# Fitting a minibinder to an ABM domain

The binder covers a patch of beta strands on an ABM domain-containing protein from Lacticaseibacillus saniviri, together with a neighbouring helix and several loops. This surface mixes aromatic rings and leucines with polar groups available for hydrogen bonds. The binder is a helical miniprotein of 71 residues.

Target sequence: MFLMATIQTVFGSRAFLTQLQTKQAAPTLLLKPESHGLDYMLLDSTGRGQFTLPFKYNVLATRGELQKKNYVHMMYFNLAADQEAIFVAQMKTFFDAYEQFPHITGLTLMRLDAKQIQFVLMSSWVSGSDFFALKSTPAFAPLNKFMNRAADQLGFHENGYRVIDPDDDQN

Starting binder: MSKLEKFFEQFGLSEEQLKYIERNYSAMFGDEDIKKLEKLLKKSKKSPEELAKIYQEGGAYAFLMALIEEE

All structures here are predicted, and every gain or loss in binding is computed rather than measured. Residues belong to the binder unless identified as the target's.

## Step 1

Gly59 sits in a loop, grazing target Phe11, Gly12, Ser13 and Asp39. Glu69, near the chain's end, rests against target Thr52 and hydrogen-bonds to it. Does binding rise after p.Gly59Thr/p.Glu69Thr?

Prediction: No, it falls sharply. The variant cannot be placed reliably, so its contacts are unknown. Threonine may crowd the space beside position 59, or fail to replace the bond at 69. The starting design remains the running best.

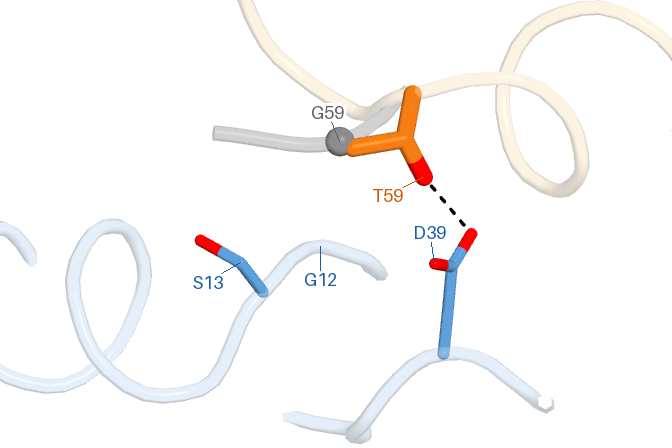
The change p.Gly59Thr, with the old residue in gray, the new one in orange and target Gly12, Ser13 and Asp39 in blue. These views use one predicted model apiece and draw its polar contacts as dashes; only those that persist from model to model count as bonds in the text.

## Step 2

Asn24, in helix 2, hydrogen-bonds to target His157 and Asn159. Ala60, in helix 5, only brushes target Phe11, Gly12 and Asp39. True or false: p.Asn24Gln/p.Ala60Ile changes binding very little?

Prediction: False; binding improves greatly. Gln24 hydrogen-bonds to target Tyr76 and Asn159, and Gln24, Ile60 and Tyr25 all now meet target Phe11, although Tyr61 leaves target Leu53. The longer side chains probably help by burying the phenylalanine ring, but their shares cannot be separated. Both changes are carried forward.

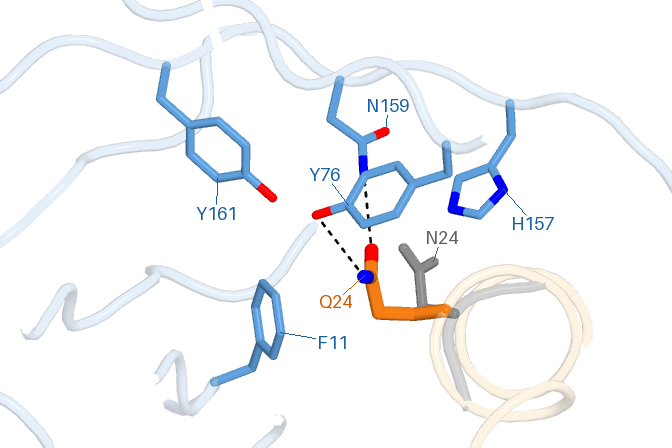
The change p.Asn24Gln among target Phe11, Tyr76, His157 and Asn159.

## Step 3

In helix 2, Tyr20 lies against target Leu38 and Asp39, and Ala27 against target Gln116 and Gln118. Does p.Tyr20Trp/p.Ala27Pro improve affinity?

Prediction: Yes, affinity improves. Trp20 keeps both contacts and adds target Phe11, while Pro27 meets target Leu112 and Gln116. Gln24 gains target Phe55 but loses its bond to target Asn159, and the Ile60 backbone bonds to target Asp39. Wider nonpolar coverage is the likely benefit. Both changes join the running best.

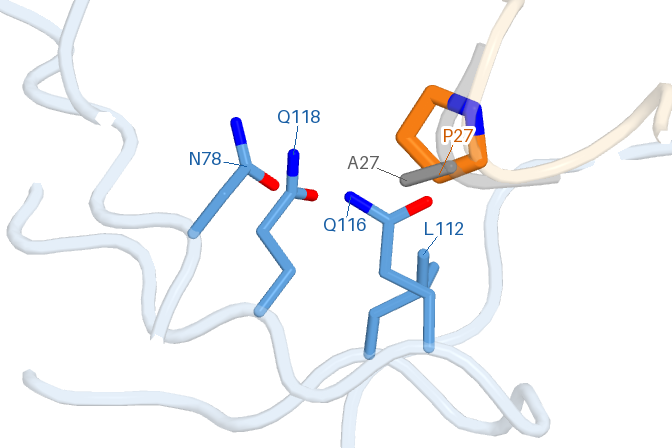
The change p.Ala27Pro beside target Leu112, Gln116 and Gln118.

## Step 4

Gln10, in helix 1, has no lasting contact with the target, while Met65, in helix 5, leans on target Phe16. Can you determine whether binding rises after p.Gln10Glu/p.Met65Leu?

Prediction: It stays about flat. Glu10 also lacks a steady partner, Leu65 touches target Thr52 instead, and Tyr61 loses target Phe51. The methionine's contact appears replaceable. Neither change is kept.

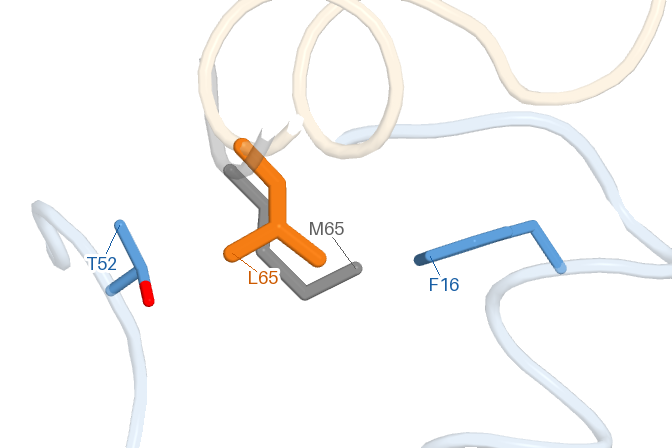
The change p.Met65Leu near target Phe16 and Thr52.

## Step 5

Pro27 touches target Leu112 and Gln116. Tyr61, in helix 5, nestles among target Val10, Phe16, Leu20, Phe51 and Thr52, and bonds to the backbones of target Phe11 and Thr52. True or false: p.Pro27Glu/p.Tyr61Phe makes little difference to binding?

Prediction: False; binding deteriorates badly. Phe61 retains the packing and the backbone-to-backbone bond but, lacking a hydroxyl, loses the bond to target Thr52. Glu27 trades target Leu112 for target Asn78. Both the missing bond and the new charge may contribute. The running best stands.

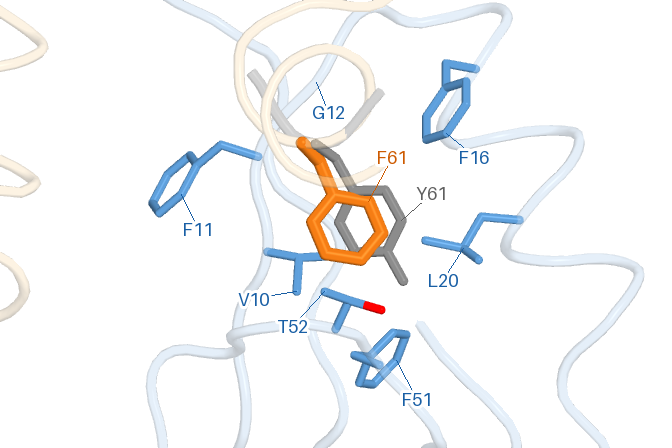
The change p.Tyr61Phe amid target Val10, Phe16, Leu20, Phe51 and Thr52.

## Step 6

Glu57, in helix 4, bonds through its backbone to target Ser13. Ile60 covers target Phe11 and makes a backbone bond to target Asp39. Could you tell me whether p.Glu57Leu/p.Ile60Gln improves affinity?

Prediction: Affinity drops steeply, and no trustworthy bound arrangement emerges. Polar glutamine may be a poor partner for the target's ring at this spot, but there are no contacts to confirm that. Both changes are discarded.

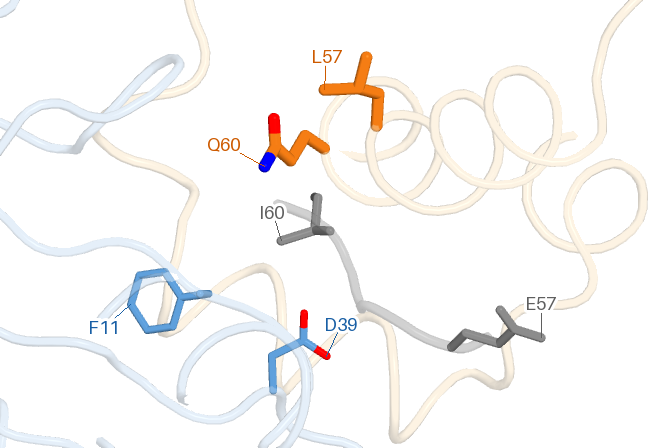
The changes p.Glu57Leu/p.Ile60Gln, laid onto the earlier design's pose, with target Phe11 and Asp39.

## Step 7

Trp20 spans target Phe11, Leu38 and Asp39. Gln24 contacts target Phe11, Phe55 and Tyr76, hydrogen-bonding to the last. Does binding rise after p.Trp20Leu/p.Gln24Trp?

Prediction: No, it falls a long way. Leu20 reaches only target Leu38. Trp24 touches target Phe11, Leu38, Tyr76, His157 and Asn159 but makes no hydrogen bond, and the Ile60 backbone bond disappears. Moving the large ring one turn along the helix apparently does not replace the original pairing. The running best is unchanged.

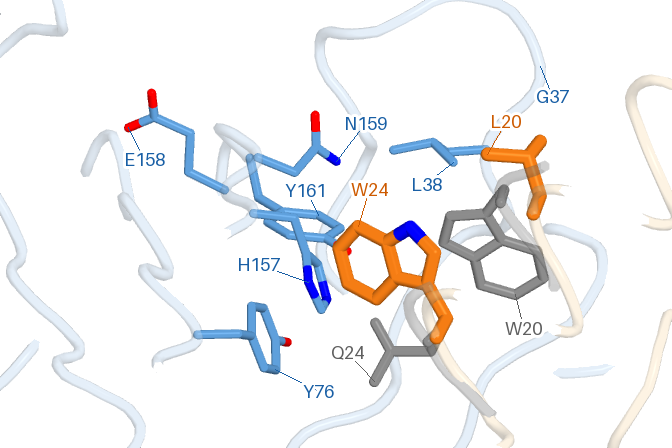
The changes p.Trp20Leu/p.Gln24Trp with target Leu38, Tyr76, His157 and Asn159.

## Step 8

Pro27 rests on target Leu112 and Gln116, and the Ile60 side chain on target Phe11. True or false: compared with the running best, p.Pro27Lys/p.Ile60Leu changes binding very little?

Prediction: False; binding deteriorates severely. Lys27, like glutamate before it, contacts target Asn78 and Gln116 and misses target Leu112. Leu60 keeps the backbone bond but loses target Phe11. Position 27 may disfavor long charged side chains, and the place where the side chain branches may matter at 60. Neither change is adopted.

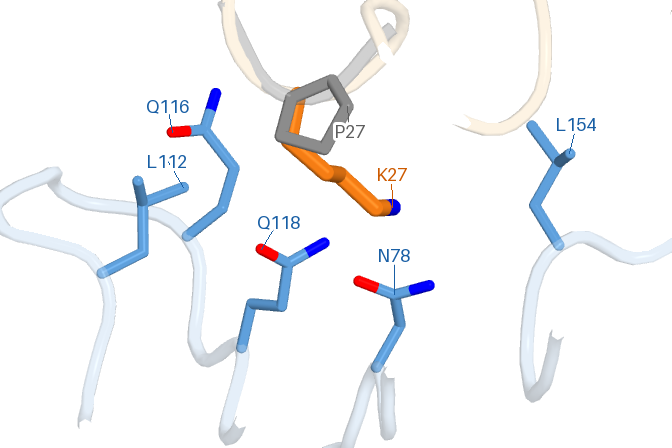
The change p.Pro27Lys near target Asn78, Leu112 and Gln116.

## Step 9

Glu22, in helix 2, skims target Leu154, and Phe29, in the following loop, sits against target Leu53. Does p.Glu22Arg/p.Phe29Leu improve affinity?

Prediction: No, affinity is essentially steady. Arg22 grazes target Gln153 and Leu154, and Leu29 scarcely reaches target Leu53. Other shifts may cancel out: Leu64, for example, gains target Leu53 as Ile68 loses it. The running best stays.

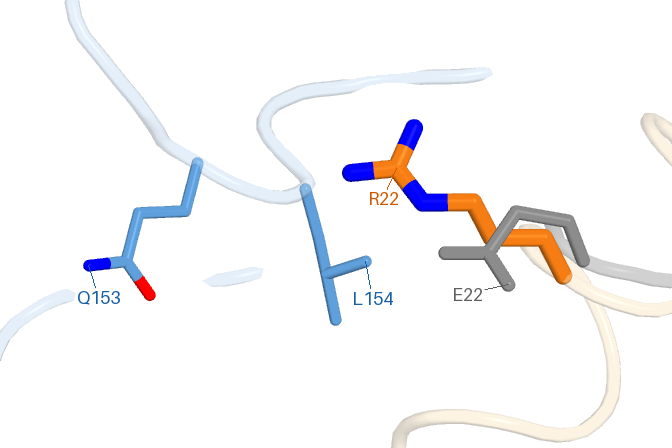
The change p.Glu22Arg beside target Gln153 and Leu154.

## Step 10

Trp20 covers target Phe11, Leu38 and Asp39, while Met28, in helix 2, lies on target Leu53 and Phe55. Does binding rise after p.Trp20Ser/p.Met28Leu?

Prediction: No, it falls. Ser20 makes only glancing contact with target Leu38, Leu28 sits on target Phe55 and Leu112, and Gln24 loses its bond to target Tyr76. Removing the broad tryptophan ring is a plausible cause, though its effect is not isolated. Both changes are dropped.

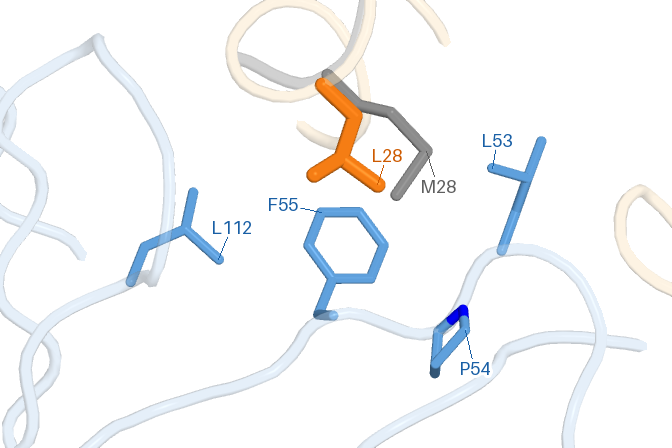
The change p.Met28Leu among target Leu53, Phe55 and Leu112.

## Step 11

In helix 2, Tyr25 presses against target Phe11 and Phe55, while Ser26 just reaches target Gln116. True or false: p.Tyr25Lys/p.Ser26His leaves binding much as it is?

Prediction: False; binding deteriorates greatly. The binder shifts, with the Lys25 backbone bonding to target Gln116. His26 meets target Leu53 and Phe55 and bonds to the former's backbone, while Gln24 loses target Phe11 and its bond to target Tyr76. The new contacts seemingly cannot repay the disrupted aromatic cluster. The running best holds.

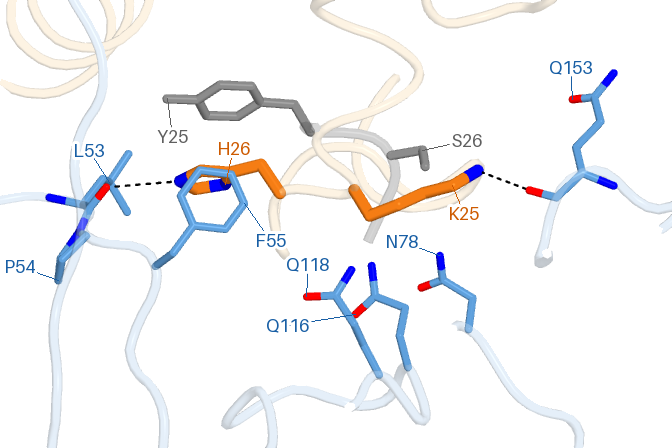
The changes p.Tyr25Lys/p.Ser26His with target Leu53, Phe55 and Gln116.

## Step 12

Glu57 makes its backbone bond to target Ser13, and Met65 touches target Phe16. Could you say whether p.Glu57Gln/p.Met65Ser improves affinity?

Prediction: Affinity is about steady. Gln57 preserves the bond, as suits an interaction made by the main chain. Ser65 only brushes target Thr52, again suggesting that methionine contributes little here. Neither change is carried forward.

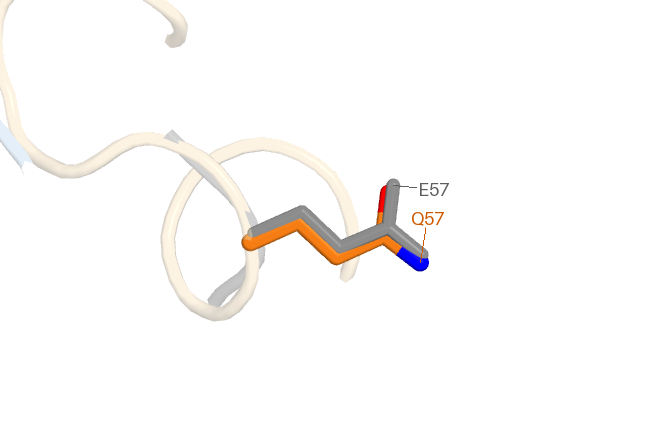
The change p.Glu57Gln, with no target residue near enough to draw.

## Step 13

Arg23, in helix 2, lies along target His157, and Leu64, in helix 5, lightly touches target Leu53. Does binding rise after p.Arg23Trp/p.Leu64Gly?

Prediction: No, it falls. Trp23 keeps target His157 and adds target Leu154, while Gly64 has no stable contact. Tyr25, Pro27 and Met28 lose target Phe11, Leu112 and Leu53, respectively. The bulky ring may disturb how helix 2 sits, or flexible glycine may weaken helix 5. The running best is retained.

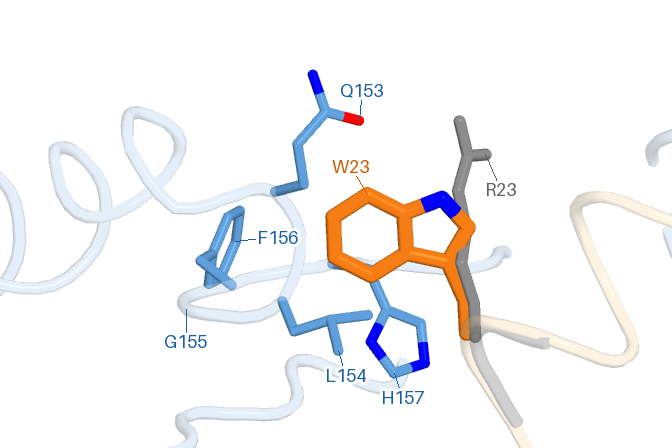
The change p.Arg23Trp beside target Leu154 and His157.

## Step 14

Ser26 sits at the fringe of the interface by target Gln116, and Ala62, in helix 5, meets target Phe16. True or false: p.Ser26Asn/p.Ala62Ser changes binding very little?

Prediction: True. Asn26 skims target Gln116 and Leu154, and Ser62 still meets target Phe16. These modest changes in size probably leave the fit intact. Neither is kept.

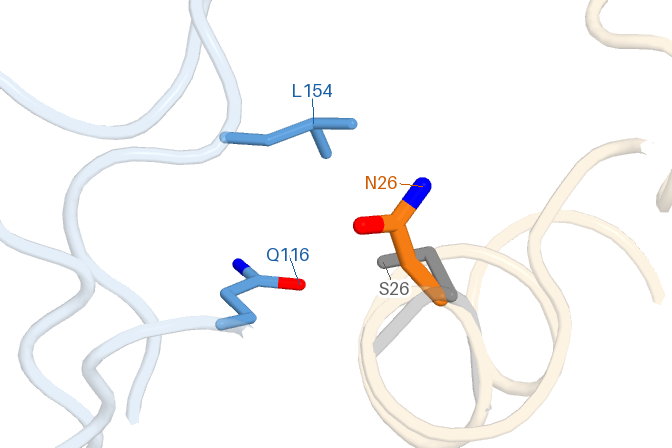
The change p.Ser26Asn near target Gln116 and Leu154.

## Step 15

Glu57 bonds to target Ser13, and Tyr61 fills the pocket lined by target Val10, Phe16, Leu20, Phe51 and Thr52. Does p.Glu57Gln/p.Tyr61Trp improve affinity?

Prediction: No, affinity drops. Both positions keep their hydrogen bonds, but Trp61 loses target Leu20 and Phe51, and Glu69 loses its bond to target Thr52. Since Gln57 is tolerated in step 12, a poorly fitting tryptophan is the likelier cause. The running best remains.

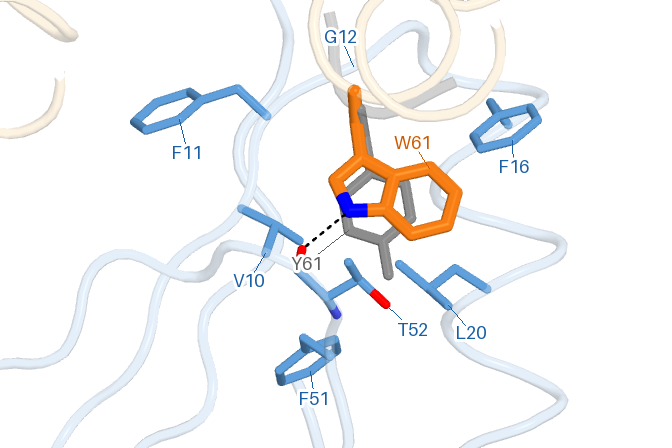
The change p.Tyr61Trp amid target Val10, Phe16, Leu20, Phe51 and Thr52.

## Step 16

Glu57 has its backbone link to target Ser13, and Tyr61 bonds from its pocket to the backbone of target Thr52. Does binding rise after p.Glu57Asn/p.Tyr61Phe?

Prediction: No, it falls. Asn57 keeps its link and Phe61 its packing, but the bond to target Thr52 is gone, which points to the tyrosine hydroxyl. The larger predicted loss in step 5 suggests that Glu27 carries a further cost. Both changes are set aside.

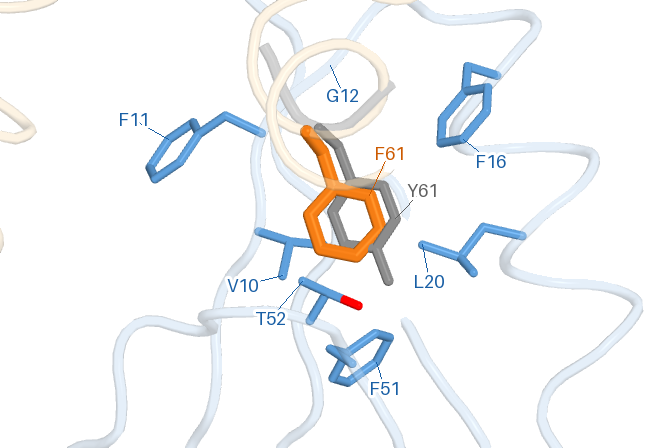
The change p.Tyr61Phe with target Phe11, Phe16, Phe51 and Thr52.

## Step 17

Trp20 lies across target Phe11, Leu38 and Asp39, and Met65 against target Phe16. True or false: p.Trp20Met/p.Met65Ile hardly alters binding?

Prediction: False; binding deteriorates sharply. Ile65 keeps target Phe16, but Met20 reaches only target Gly37 and Leu38. The binder shifts, drawing Arg23 toward target Ser35 and costing Gln24 its bond to target Tyr76. Position 65 tolerates other changes, so the missing tryptophan is the stronger suspect. The running best stands.

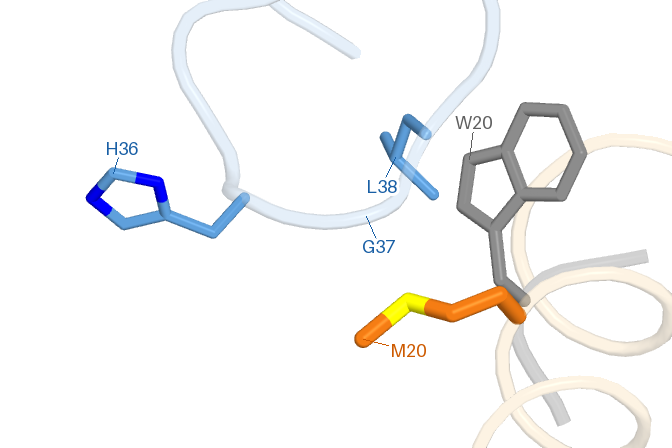
The change p.Trp20Met, with the old binder laid onto the new pose, near target His36, Gly37 and Leu38.

## Step 18

Trp20 bridges target Phe11 and the target loop bearing Leu38 and Asp39, while Glu69 hydrogen-bonds to target Thr52. Could you tell me whether p.Trp20Glu/p.Glu69Leu improves affinity?

Prediction: Affinity drops heavily. Glu20 touches target Leu38 and bonds to target Asn159 but leaves target Phe11, and Leu69 cannot make the side-chain bond to target Thr52. Lost ring packing, a negative charge near target Asp39 and the missing bond could all contribute. Neither change is kept.

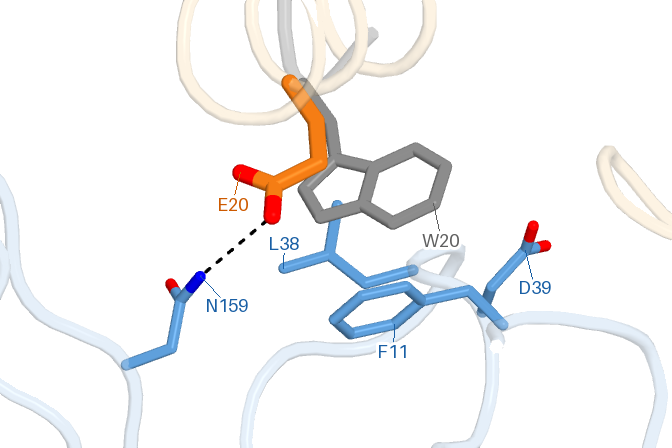
The change p.Trp20Glu among target Phe11, Leu38, Asp39 and Asn159.

## Which design comes out best?

The design from step 3, carrying p.Tyr20Trp/p.Asn24Gln/p.Ala27Pro/p.Ala60Ile, is predicted to bind far better than the starting binder, and its interface is modelled with confidence.

Final binder: MSKLEKFFEQFGLSEEQLKWIERQYSPMFGDEDIKKLEKLLKKSKKSPEELAKIYQEGGIYAFLMALIEEE

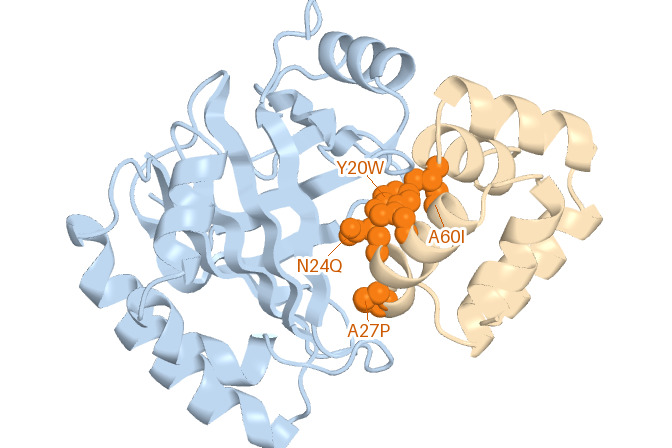
The whole final complex, with the target pale blue, the binder pale orange and side chains that differ from the start as orange spheres.

## What does this target want from a binder?

Because the changes come in pairs, preferences at single positions are inferences. The predictions favor surrounding target Phe11 with a broad ring at binder position 20, a glutamine at 24 that also bonds to target Tyr76, a tyrosine at 25 and an isoleucine at 60. A second anchor is Tyr61, whose ring fits the pocket around target Phe16 and Leu20 while its hydroxyl reaches the backbone of target Thr52. Compact proline suits position 27, and backbone bonds from positions 57, 58, 60 and 61 add polar links beside the anchors.

Positions 10, 22, 26, 29, 57, 62 and 65 each accept at least one substitution with little predicted effect. The predictions argue against smaller side chains at 20, long charged ones at 25 or 27, leucine or glutamine at 60, and phenylalanine or tryptophan at 61. Variants with added bulk at 23 or 24 also fare worse despite making new contacts, so the predictions favor keeping the close fit at both anchors over simply touching more of the target.